The target is a Cyanovirin-N domain-containing protein from leotiomyceta.

Target sequence: MTFHYSAEDIRVDDGHILRARLQRADGEYNDAELDLNNHIGNDNGSFVWDGEGFSGSAENVHFSIEGDGEVPVLRATLFDGDGNGTERDLNLGERVSNNDGNFEYN

Starting minibinder: DYEEETERERERRRERAIRRMAQRARRLLEAGDYDELRKMLKGMSPRLRRRVFAQMRAEAAAA

This is the structural model for those sequences.
Amino acid sequence: MTFHYSAEDIRVDDGHILRARLQRADGEYNDAELDLNNHIGNDNGSFVWDGEGFSGSAENVHFSIEGDGEVPVLRATLFDGDGNGTERDLNLGERVSNNDGNFEYN
Amino acid sequence: DYEEETERERERRRERAIRRMAQRARRLLEAGDYDELRKMLKGMSPRLRRRVFAQMRAEAAAA
Repeated sequence: MTFHYSAEDIRVDDGHILRARLQRADGEYNDAELDLNNHIGNDNGSFVWDGEGFSGSAENVHFSIEGDGEVPVLRATLFDGDGNGTERDLNLGERVSNNDGNFEYN
Repeated sequence: DYEEETERERERRRERAIRRMAQRARRLLEAGDYDELRKMLKGMSPRLRRRVFAQMRAEAAAA
């Protein structure tokens, strides 16, 4: 369910590629990636799941573990229809998991 | 340390953001990365997209 407990070196590259070393069921690690632009959109300055292309109207995209180590958060400044930027976060654990060393979007 | 922005300063910041998005869209278009450009544009509100297109046209006219 929550992939960050079985992952190392979690980061977002190029503003939209989630990367990590994900632990497999056998205990070994796999270099995994997931293009968040296939799954996350920007709805007038807010993250939405089941969208696409969020990074095109975002800046300062990064990953952070928050809430006393419990929440794997995507953070970014998202621009609304007027071009106003607001810092937003999205709990990646809601829809992203580790399936035997590979990211899975649920 | 808090600071209150004037409306003129807020508008300049919005203009810079739109200019950056316009430049990003232009780079995708020129590189032929049409799938990424489509995703970028679909991920924008209609109002933001119109502002970005207007900026792209203005920069093309200035070149």

All structures and binding effects described here are computed predictions that await experimental testing.

The first mutant has methionine in place of Glu36, a residue in the binder's second helix that sits near the like charge of target Asp35. Its predicted annotation is affinity-reducing, so the starting design remains the baseline. Met36 only grazes target His16, Asp35 and Asn37, while binder Arg24 and Met44 lose their packing against target Gly56 and Ser57, respectively. Those losses may outweigh any relief from charge repulsion.

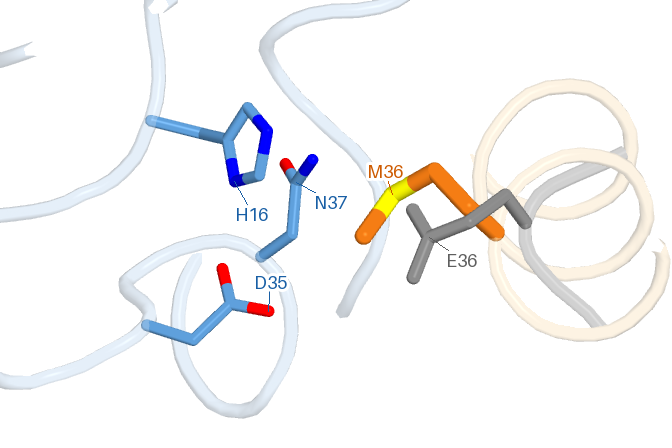
Methionine (new, orange) in place of Glu36 (old, gray), with target His16, Asp35 and Asn37 in blue. The close-ups each come from a single predicted structure, whose polar contacts are dashed; the text counts only contacts that most of the models share.

Isoleucine in place of Leu48 alters a third-helix side chain that rests against target Phe79 and Gly81. The prediction is that the binder may well bind far less avidly. No reliable bound structure emerges, possibly because branching next to the backbone fits this spot poorly. Leucine stays.

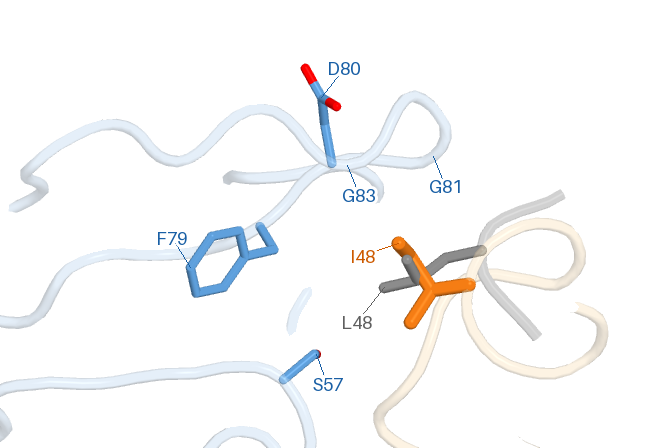
Isoleucine in place of Leu48, with target Phe79 and Gly81.

Methionine in place of Ala17 lengthens a first-helix residue that touches target Phe79. In predicted binding, this makes the binder far inferior to the baseline, and alanine is kept. The mutant cannot be placed on the target with confidence, which suggests there is little room beside the aromatic ring.

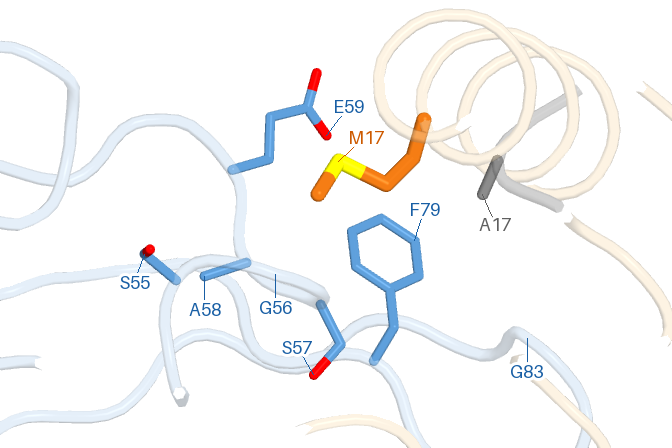
Methionine in place of Ala17, with target Ser57, Glu59 and Phe79.

Glutamine in place of Gly43 adds a side chain where the second helix brushes target Asn42, Glu52, Gly53 and Ser57. This mutant is computationally annotated as strongly affinity-lowering and is dropped. Its binding geometry is uncertain, but glycine plausibly allows a close approach that glutamine obstructs.

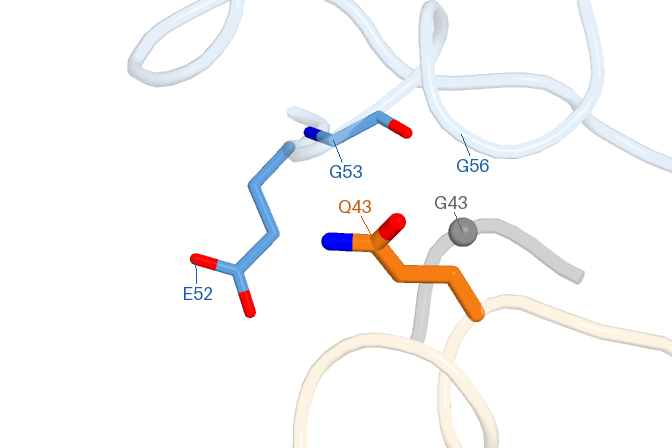
Glutamine in place of Gly43, with target Glu52, Gly53 and Gly56.

Glutamine in place of Leu48 brings an amide to the contact with target Phe79 and Gly81. This binder is predicted to grip the target much worse, so the baseline stands. No dependable complex is modelled. A polar group would probably pay for shedding water where leucine packs readily.

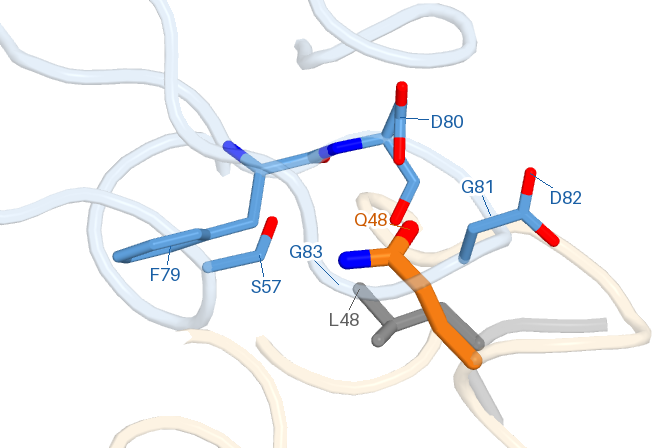
Glutamine in place of Leu48, overlaid on the baseline pose, with target Phe79 and Gly81.

Aspartate in place of Arg51 reverses the charge of a third-helix residue that hydrogen-bonds to the backbone of target Asp82. The computed annotation is strongly affinity-reducing, and arginine stays. The bound arrangement is unresolved, but aspartate cannot donate that hydrogen bond and is likely repelled by the target's Asp80 and Asp82.

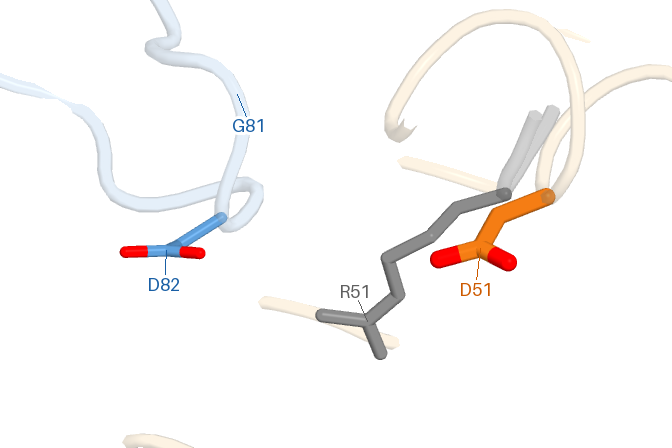
Aspartate in place of Arg51, with target Gly81 and Asp82.

Threonine in place of Leu48 puts a smaller, hydroxyl-bearing residue where leucine meets target Phe79 and Gly81. As modelled, the binder may well bind much less avidly, and the substitution is discarded. There is no trustworthy structure to inspect, though threonine may be both too short and too polar.

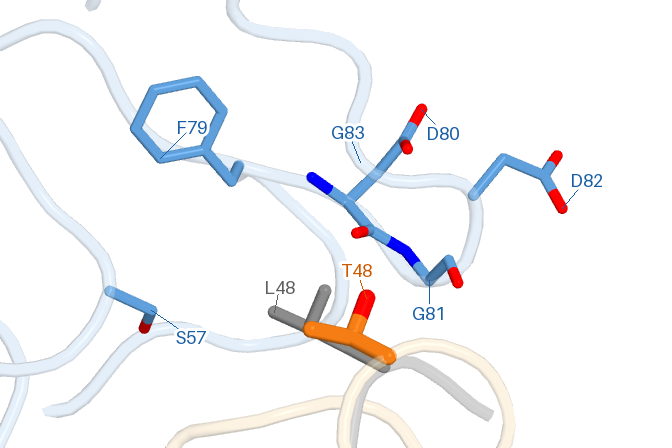
Threonine in place of Leu48, overlaid on the baseline pose, with target Phe79 and Gly81.

Phenylalanine in place of Leu48 offers an aromatic ring to the same target pair, Phe79 and Gly81. Its expected binding is far inferior to that of the baseline, which is retained. The binder finds no well-defined position, perhaps because the rigid ring is too bulky for the space leucine fills.

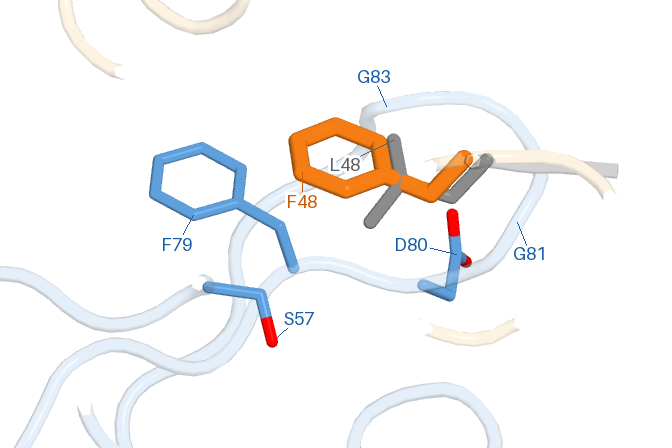
Phenylalanine in place of Leu48, with target Ser57, Phe79 and Gly81.

Valine in place of Leu48 shortens the side chain facing target Phe79 and Gly81 while keeping it hydrophobic. The mutant is predicted to be sharply affinity-lowering and is set aside. It yields no convincing complex. Valine may lack the reach, and it shares the early branch of isoleucine and threonine.

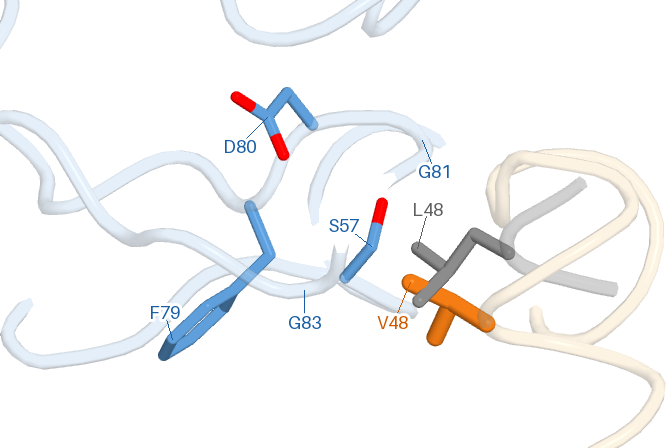
Valine in place of Leu48, with target Phe79 and Gly81.

Isoleucine in place of Ala17 sets a branched side chain where a single methyl group meets target Phe79. This binder is expected to grip the target far worse, so alanine remains. As with methionine, its placement is unreliable, supporting the inference that this position needs to be small.

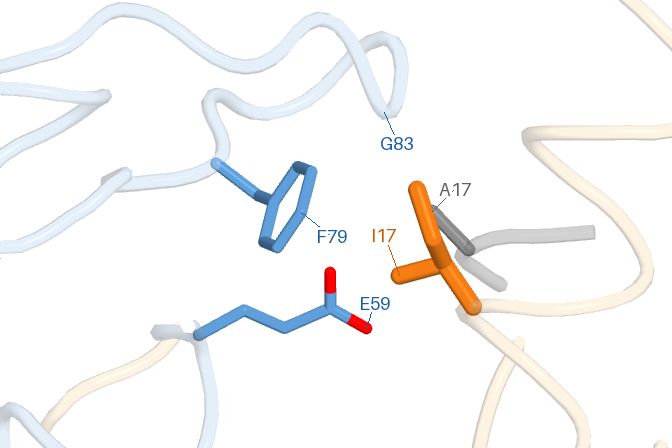
Isoleucine in place of Ala17, with target Glu59, Phe79 and Gly83.

Leucine in place of Met21 reshapes a first-helix residue lying against target Ser57 and Phe79. The predicted annotation is affinity-reducing, and the baseline is unchanged. Leu21 keeps only the Phe79 contact. Binder Arg24 and Met44 also lose their packing with target Gly56 and Ser57, and binder Arg38 loses its salt bridge to target Glu52. Leucine's shape may shift how the whole binder sits.

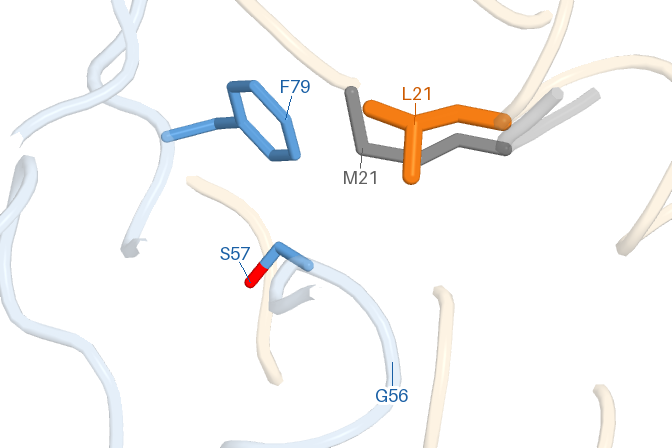
Leucine in place of Met21, with target Gly56, Ser57 and Phe79.

Threonine in place of Met21 makes the residue touching target Ser57 and Phe79 shorter and more polar. By prediction, the binder may well bind far less avidly, and the substitution is not kept. No clear binding mode appears, probably because threonine offers too little nonpolar surface to cover this patch.

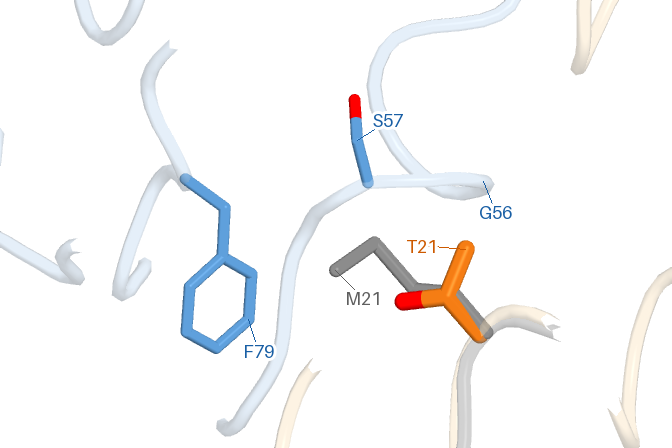
Threonine in place of Met21, overlaid on the baseline pose, with target Gly56, Ser57 and Phe79.

Methionine in place of Leu48 presents a flexible, unbranched chain at the contact with target Phe79 and Gly81. In modelled binding it is far inferior to the baseline, so leucine again stays. The complex is too uncertain to interpret, but similar size and hydrophobicity apparently cannot stand in for leucine's shape.

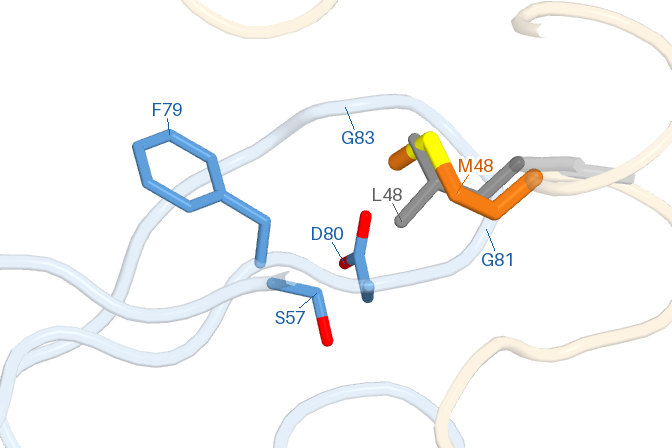
Methionine in place of Leu48, with target Phe79 and Gly81.

Isoleucine in place of Met21 puts a stiffer hydrophobic residue where methionine meets target Ser57 and Phe79. This mutant is computationally annotated as affinity-enhancing and becomes the baseline. Ile21 preserves both contacts, binder Arg24 gains a salt bridge to target Glu59, and binder Gly43 forms a backbone-to-backbone hydrogen bond with target Asn42. Isoleucine seems to seat the binder better than leucine does, while supplying the nonpolar bulk that threonine lacks.

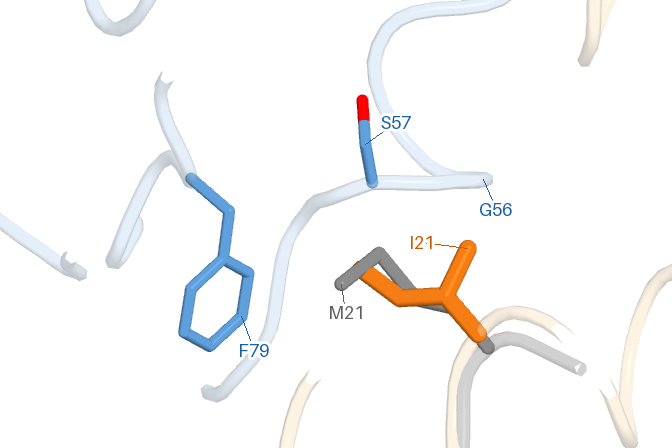
Isoleucine in place of Met21, with target Gly56, Ser57 and Phe79.

Alanine in place of Ile21 trims the side chain against target Ser57 and Phe79 to a methyl group. This binder is predicted to grip the target much worse, and isoleucine is retained. No credible bound structure results, consistent with a gap opening where hydrophobic bulk is needed.

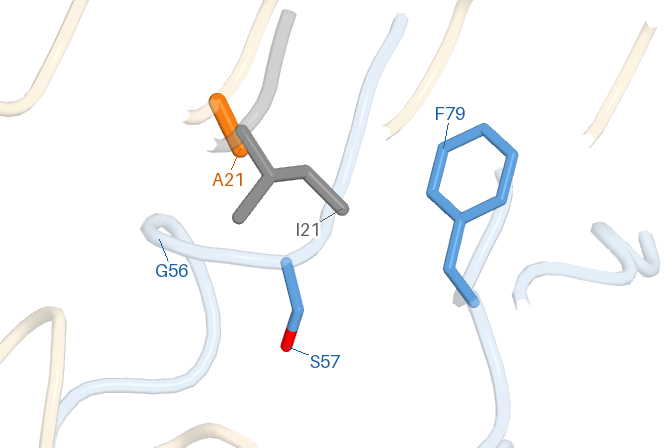
Alanine in place of Ile21, with target Gly56, Ser57 and Phe79.

Isoleucine in place of Met40 changes the second-helix residue that covers target Gly56. The computed annotation is affinity-enhancing, and Ile40 joins Ile21 in the baseline. The Gly56 contact persists, binder Glu36 gains a hydrogen bond to target Asn37, and binder Lys39 gains a salt bridge to target Asp35. Meanwhile, binder Met44 and Leu48 lose their packing against target Ser57 and Phe79, respectively. The helix may settle so that the new polar contacts more than repay those losses.

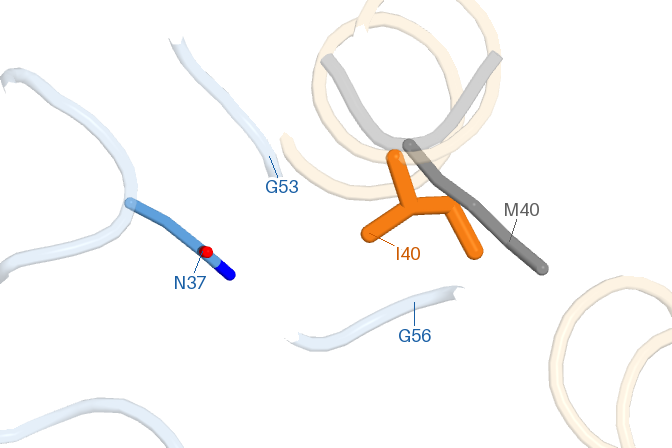
Isoleucine in place of Met40, with target Asn37, Gly53 and Gly56.

Proline in place of Ser45 alters the loop between the binder's second and third helices, where serine touches target Asn44. As modelled, the binder may well bind more avidly, and the substitution is carried forward. Pro45 nestles against target Asn42, Asn44, Asp80 and Gly81. Binder Lys39 gains packing with target Glu52, and the backbones of binder Leu48 and target Gly81 become hydrogen-bonded. The ring probably both fills space and stiffens the loop.

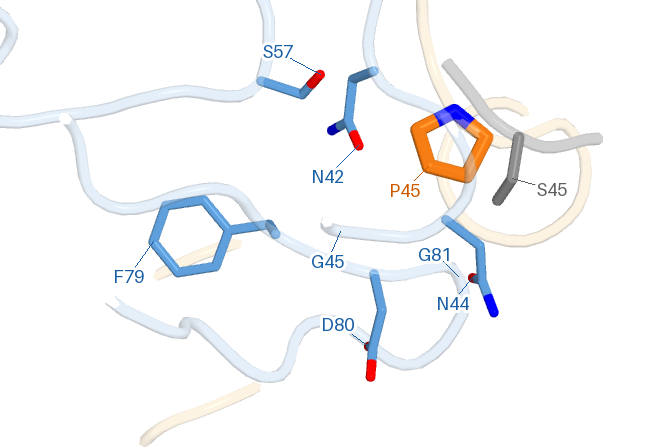
Proline in place of Ser45, with target Asn42, Asn44, Asp80 and Gly81.

Serine in place of Arg8 removes a first-helix charge that has no lasting contact with the target. Predicted binding is on par with the baseline, which keeps arginine. Ser8 makes no consistent contact either, so the position appears to lie outside the interface.

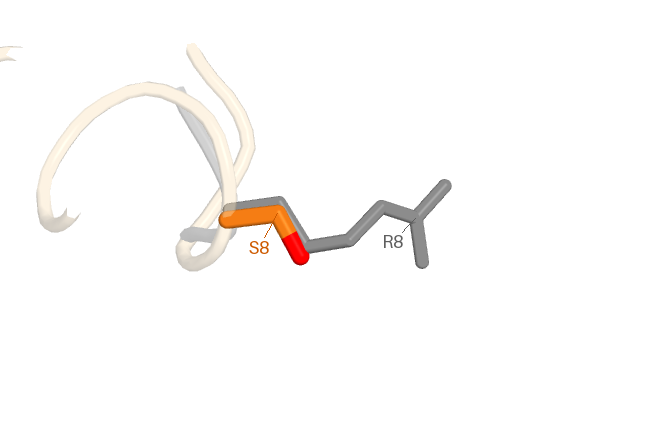
Serine in place of Arg8, with no target residue near enough to draw.

Glutamine in place of Arg14 neutralizes a first-helix residue that lies along target Asp82, Gly83 and Asn84 and hydrogen-bonds to Asn84. The mutant is predicted to be affinity-preserving, and the baseline stays as it is. Gln14 reproduces the packing and the hydrogen bond, suggesting that a long polar side chain suffices without the charge.

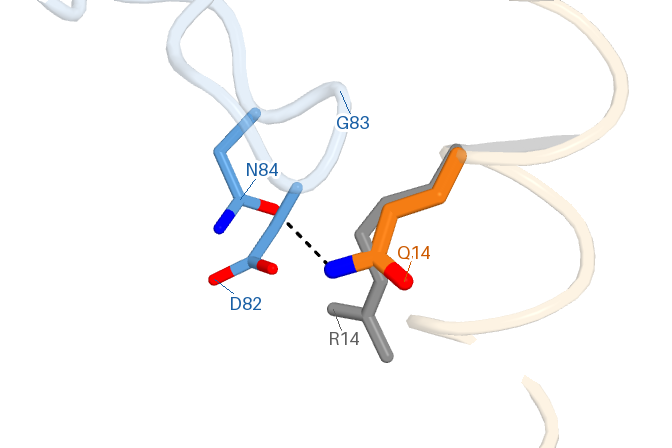
Glutamine in place of Arg14, with target Asp82, Gly83 and Asn84.

The best design overall has isoleucine in place of both Met21 and Met40, and proline in place of Ser45. It is predicted to bind far better than the starting design, and its interface is modelled with confidence.

Final sequence: DYEEETERERERRRERAIRRIAQRARRLLEAGDYDELRKILKGMPPRLRRRVFAQMRAEAAAA

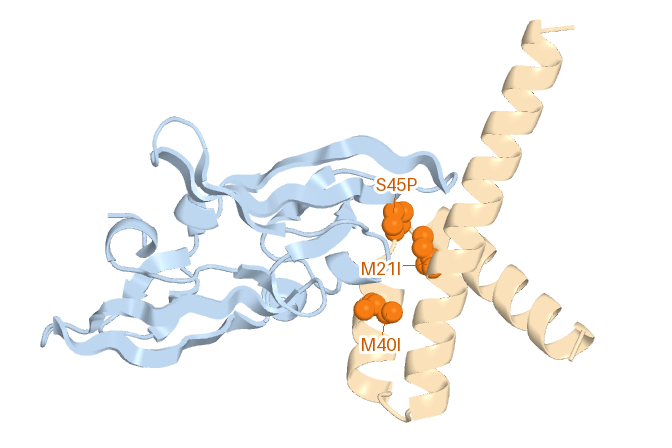
The final complex, with the target pale blue, the binder pale orange and the substituted side chains Ile21, Ile40 and Pro45 as orange spheres.

Against this target, the predictions favor closely fitted nonpolar residues over its Gly56, Ser57, Phe79 and Gly81. On the binder, that means a small alanine at 17, isoleucine at 21 and 40, and leucine at 48, along with glycine at 43 for a close backbone approach and proline at 45 in the loop.

Around that core, they favor positive side chains facing the target's acids: binder Arg20, Lys39, Lys42 and Arg47 pair with target Glu59, Asp35, Glu52 and Asp82, respectively. Binder Arg24 and Arg51 donate hydrogen bonds to the target backbone, binder Glu36 bonds to target Asn37, and either arginine or glutamine at binder position 14 serves target Asn84. The binder substitutions they argue against are added bulk at 17 or 43, leucine or a small residue at 21, methionine at 36, an acid at 51, and even conservative replacements of Leu48.